# Nanobody mutations against a PadR N-terminal domain-containing protein

The target was the transcription regulator PadR N-terminal domain-containing protein from the Terrabacteria group.

Target sequence: MRDNVSGGALTETSLLVLLSVYEELHGYGIKLFIEEKTKGRVVLGMGTLYGAIKNLSKKGWIAESSREDGKINYIITEEGKEQVNNEKIRLKRLQNLIDEIGGESNDKN

Starting nanobody, numbered sequentially: EVQLVESGGGLVQAGGSLRLSCVASGIIVEDSQIAWYRQPPGNERDWVATIVRRSVVYADSVKGRFTVSRDNAKNTLYLQMNSLEPEDTATYYCWDYDNEIWGQGTLVTVSS

All structures and binding effects described here were computed, and none was measured.

## Trial 1: R54N

R54N was predicted to impair binding severely. In the starting design, Arg54 in the binder's CDR2 lay against target Glu79, forming a salt bridge and a backbone hydrogen bond with it. Asparagine is shorter and neutral, so it probably could not replace that charge pairing. The variant had no reliable pose, and the starting design remained the running best.

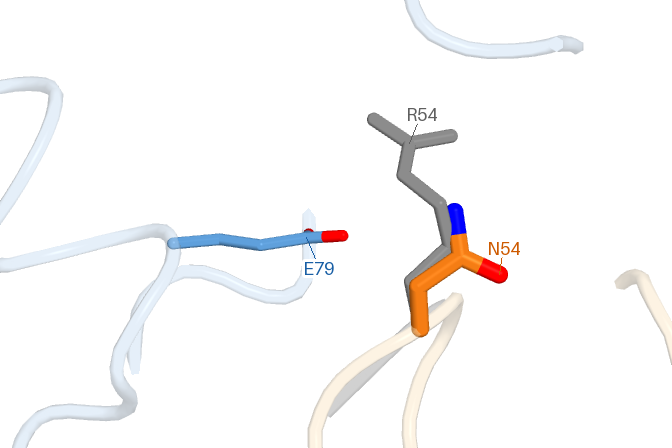
R54N near target Glu79, with the old side chain in gray, the new one in orange and target residues in blue. Here and below, any dashes link polar atoms that lie close in one sampled model; the text counts only contacts that most of the models share.

## Trial 2: R53Y

R53Y greatly underperformed the running best in silico and was dropped. Binder Arg53 had hydrogen-bonded to the backbone of target Lys58 and rested against Gly60. A rigid, neutral ring may be a poor substitute for arginine's flexible hydrogen-bond donor, although the model offered no dependable placement to confirm this.

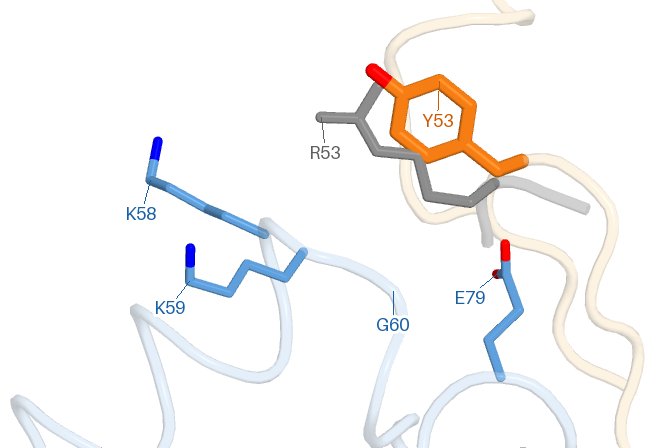
R53Y overlaid on the earlier pose, with target Lys58, Lys59, Gly60 and Glu79.

## Trial 3: S55T

S55T was predicted to be highly damaging and was not kept. Binder Ser55 had sat against target Thr77 and hydrogen-bonded to Glu79. Threonine retains the hydroxyl, yet the docking became uncertain, suggesting little room for a branch so close to the backbone.

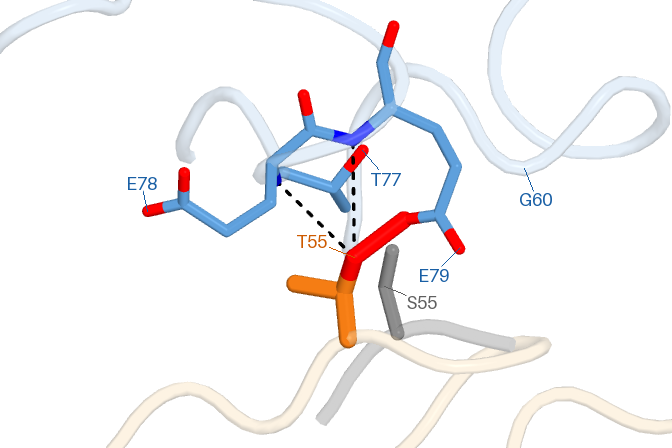
S55T beside target Gly60, Thr77, Glu78 and Glu79.

## Trial 4: T50S and R53I

Together, T50S and R53I fell far below the running best in silico and were discarded. Binder Thr50 had touched target Ala63 and hydrogen-bonded to the backbone of Glu64, both in a strand. Serine lacks threonine's methyl group, and isoleucine cannot supply Arg53's side-chain hydrogen bonding. Either loss could explain the absence of a credible complex.

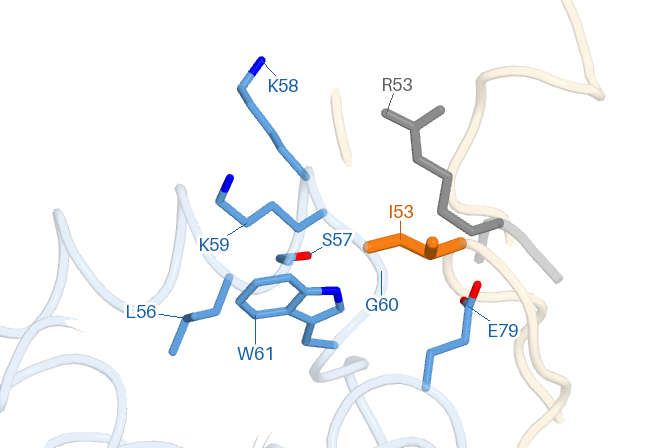
R53I overlaid on the earlier pose, with target residues Leu56 through Trp61 and Glu79.

## Trial 5: R54F

A large loss of binding was predicted for R54F, which was rejected. Phenylalanine offers packing surface but no charge to pair with target Glu79, and no convincing pose emerged. Bulk alone apparently could not stand in for the binder's Arg54.

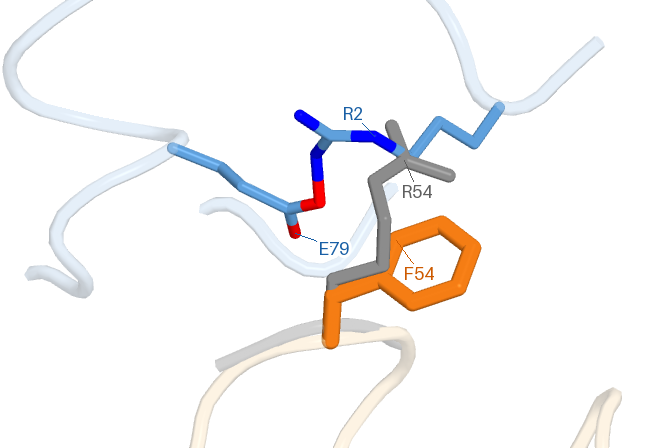
R54F with target Arg2 and Glu79.

## Trial 6: R54H and S55R

The combination of R54H and S55R was predicted to impair binding sharply and was set aside. It altered both binder residues that had engaged target Glu79, putting a mostly neutral histidine at 54 and a long arginine in place of the small serine. Shifting the positive charge along the loop gave no trustworthy complex, though the two effects could not be separated.

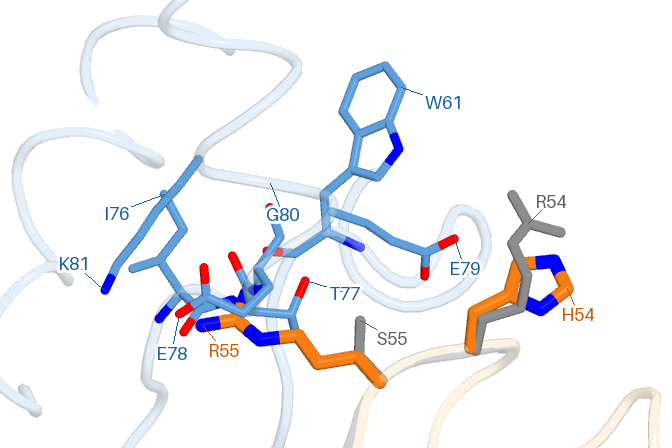
R54H and S55R overlaid on the earlier pose, with target Trp61 and Ile76 through Lys81.

## Trial 7: S55I

S55I underperformed by a wide margin in silico and was abandoned. Isoleucine removes the hydroxyl with which binder Ser55 had bonded to target Glu79, and it branches near the backbone as threonine does. The unresolved docking was consistent with a cramped, polar site beside target Thr77.

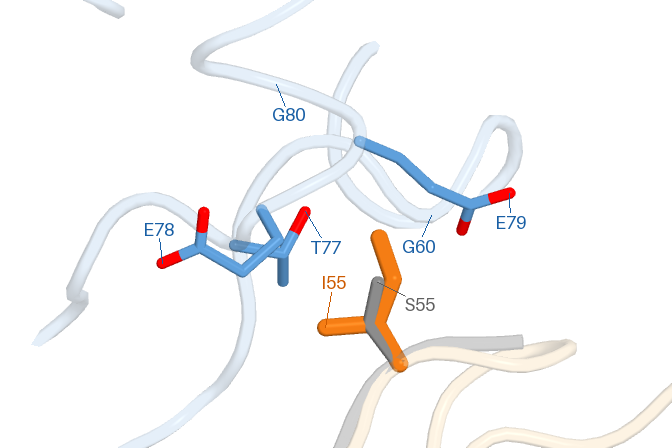
S55I overlaid on the earlier pose, with target Gly60 and Thr77 through Gly80.

## Trial 8: R54G

R54G was predicted to be very damaging and went no further. Glycine removes the side chain that had paired with target Glu79 and can loosen the loop. The binder could not be placed reliably, again pointing to the value of that salt bridge.

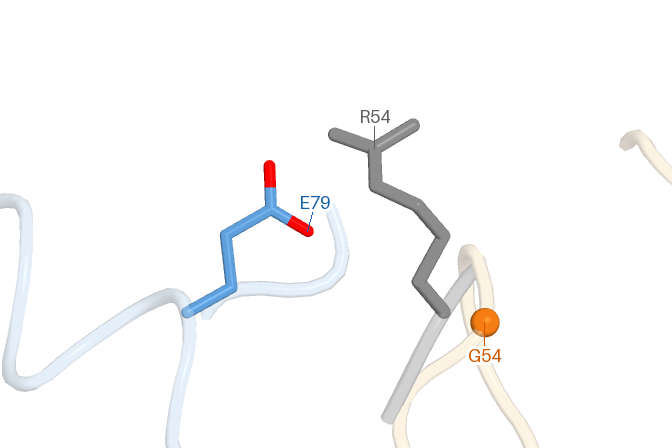
R54G near target Glu79.

## Trial 9: S55R

On its own, S55R was predicted to impair binding heavily, leaving the running best unchanged. A positive charge might seem suited to target Glu78 and Glu79, but no settled pose resulted. Arginine was probably too large for the place binder Ser55 had occupied against target Thr77.

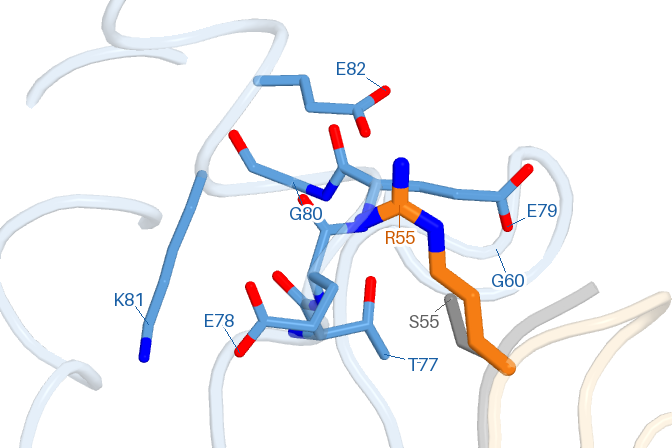
S55R overlaid on the earlier pose, with target Gly60 and Thr77 through Glu82.

## Trial 10: T50V and R53K

T50V with R53K greatly underperformed in silico, and neither was retained. Valine keeps threonine's shape but loses the hydroxyl available to the backbone of target Glu64. Lysine keeps arginine's charge but has less reach and a different hydrogen-bonding geometry for the Lys58 backbone. Either change might have caused the uncertain docking.

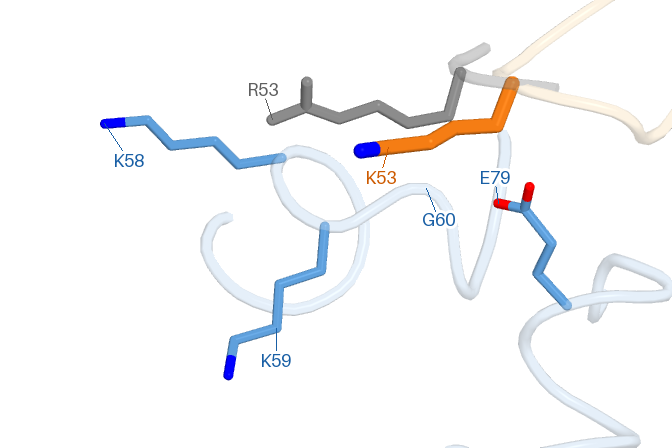
R53K with target Lys58, Lys59, Gly60 and Glu79.

## Trial 11: V52Q

For V52Q, the prediction was a steep decline in binding, and it was dropped. Binder Val52 had rested on target Gly60, a loop residue with no side chain. Such a close approach plausibly suits a compact nonpolar group better than the longer, polar glutamine, which yielded no dependable pose.

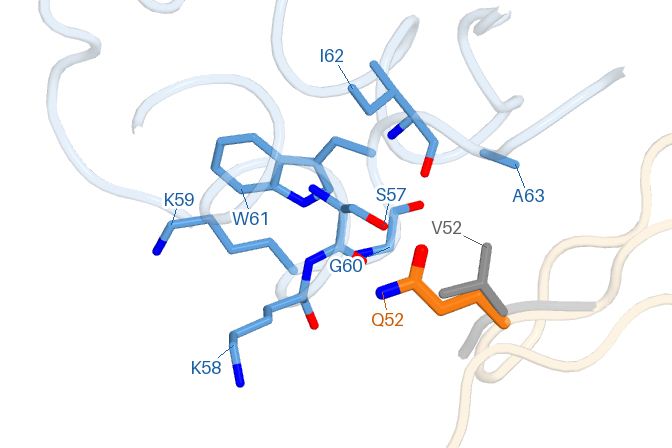
V52Q overlaid on the earlier pose, with target residues Ser57 through Ala63.

## Trial 12: R53G and V57I

R53G and V57I were jointly predicted to be severely damaging and were not adopted. Glycine stripped away the side chain that had reached the target's Lys58 backbone, while isoleucine enlarged binder Val57 where it had met target Ile75 and Thr77. The complex was poorly defined, and whether V57I alone would be tolerated stayed unknown.

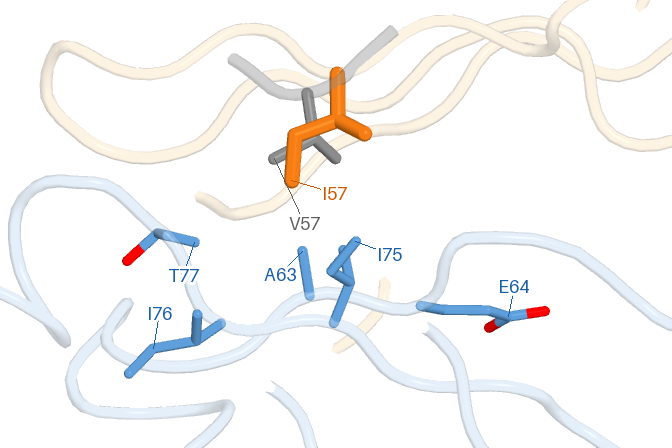
V57I with target Ala63, Glu64, Ile75, Ile76 and Thr77.

## Trial 13: S55D and D98L

S55D with D98L was predicted to improve binding, and the pair entered the running best. Binder Asp55 kept serine's contact with target Thr77, added one with Glu78, and hydrogen-bonded to the backbone of Glu78 and Glu79. A short carboxylate suits the exposed amides at the start of a helix, which may have offset the nearby negative charge of Glu79.

In CDR3, Asp98 had made no consistent contact, whereas Leu98 lay against target Lys54 and Lys58, presumably using their nonpolar stems. Binder Gln33 also gained hydrogen bonds to the backbone of target Ser57 and Ile62, and binder Arg53 now touched Glu79. Neither mutation was tested alone, so the gain belonged to the pair.

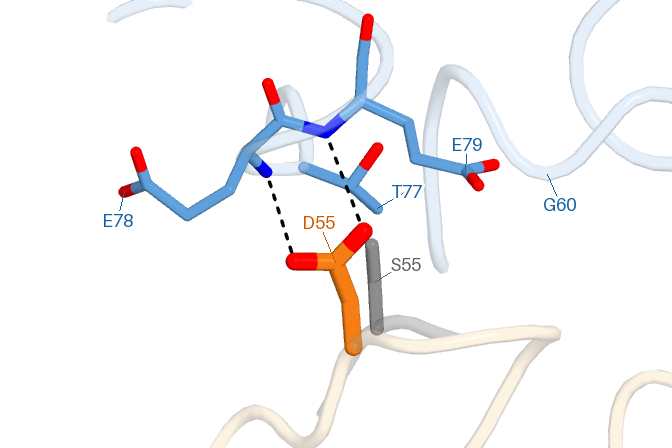
S55D with target Gly60, Thr77, Glu78 and Glu79.

## Trial 14: R53L and R54K

R53L with R54K greatly underperformed the new running best in silico and was rejected. Binder Arg53 had by then bonded to the backbone of target Lys59, touched Gly60 and formed a salt bridge with Glu79, while Arg54 paired with both Glu79 and Glu82. Leucine removed one charge, and lysine may have spanned two carboxylates less well. With no reliable pose, their shares of the loss were unclear.

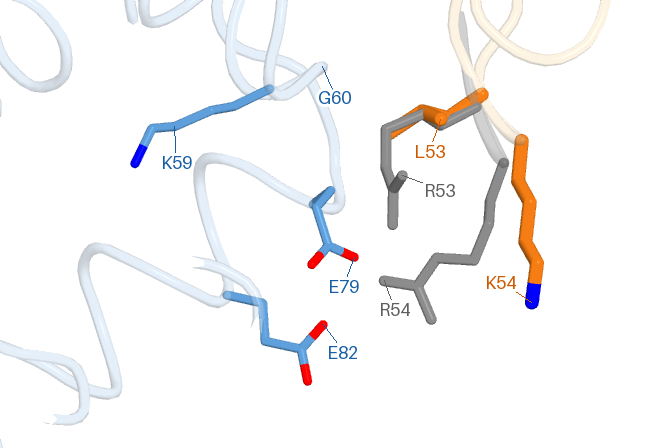
R53L and R54K with target Lys59, Gly60, Glu79 and Glu82.

## Trial 15: E100D

E100D was predicted to impair binding drastically and was discarded. Glu100 in the binder's CDR3 had made no persistent target contact, yet shortening it by one methylene left the docking uncertain. The contacts did not explain this result.

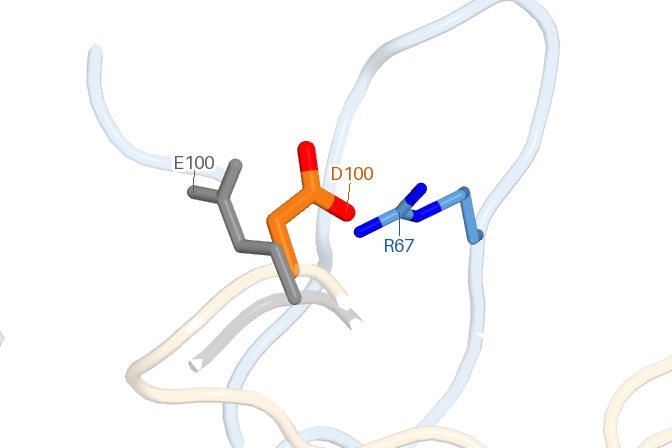
E100D with target Arg67.

## Trial 16: W95L

W95L was predicted to be advantageous and was carried forward. Binder Trp95 had hydrogen-bonded to target Glu64 and leaned on Arg67, and leucine kept only the Arg67 contact. Meanwhile, binder Tyr37 gained a hydrogen bond to the Arg67 backbone, Tyr97 met Glu64, and Glu100 formed a salt bridge with Arg67. The smaller side chain may have let its neighbors settle closer to the target strand, outweighing the lost bond.

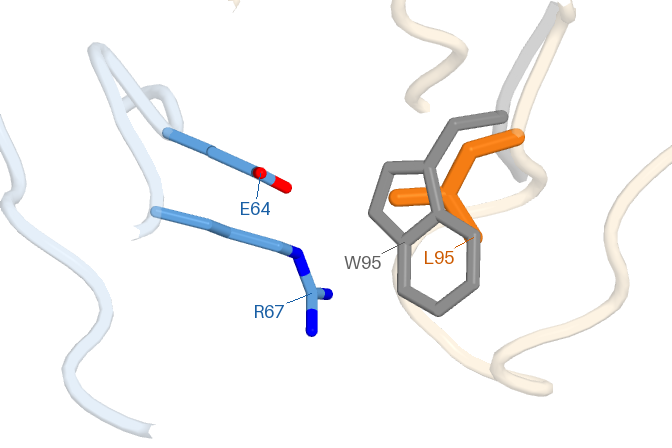
W95L with target Glu64 and Arg67.

## Trial 17: Y97A

Y97A outperformed the running best in silico and was kept. Binder Tyr97 had contacted target Ser57, Glu64, Ile72 and Tyr74, also hydrogen-bonding to Tyr74. Alanine only grazed Glu64 and Arg67, while binder Leu98 gained contact with target Ser57. Removing the ring may have eased crowding, but the contacts alone did not account for the gain.

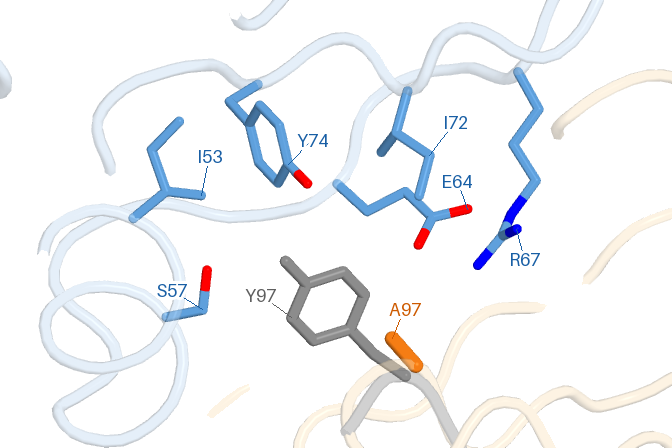
Y97A with target Ile53, Ser57, Glu64, Arg67, Ile72 and Tyr74.

## The final design

The best design overall carried S55D, W95L, Y97A and D98L. It far outperformed the starting nanobody in silico, and its interface was modelled with confidence.

Final sequence: EVQLVESGGGLVQAGGSLRLSCVASGIIVEDSQIAWYRQPPGNERDWVATIVRRDVVYADSVKGRFTVSRDNAKNTLYLQMNSLEPEDTATYYCLDALNEIWGQGTLVTVSS

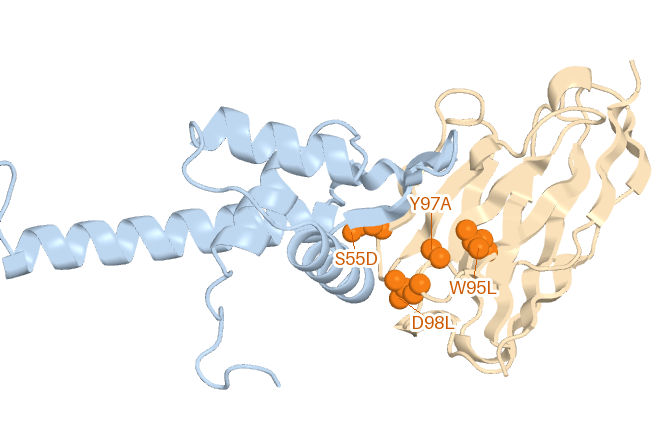
The whole final complex, with the target in pale blue, the binder in pale orange and the side chains that differ from the start as orange spheres.

## What this target wants from a binder

At the target's acidic helix, the predictions favored arginine at binder positions 53 and 54, both pairing with Glu79 and Arg54 also reaching Glu82. Every variant that replaced either fared much worse, though several carried a second mutation. Position 55 appeared to need a short polar group beside target Thr77: serine or, with Leu98 present, aspartate bonding to the helix backbone. Threonine, isoleucine and arginine were disfavored there.

Along the target's strands and the adjoining loop, the models favored hydrogen bonding and compact packing. Binder Gln33, Tyr37, Trp47 and Thr50 bonded to target backbone, with Glu64 a recurring partner, while Val52 covered Gly60 and Val57 met Ile75. Glutamine at 52 was predicted to be damaging, and Thr50 and Val57 were changed only in pairs, leaving their tolerance open.

In CDR3, the predictions favored leucine at 95 and alanine at 97 over large aromatic rings, even at the cost of hydrogen bonds. They also supported Leu98 against target Ser57 and Lys58, although it was tested only alongside Asp55. Glutamate at 100 ended up paired with target Arg67, and the one test of shortening it, made before that bridge formed, argued against aspartate.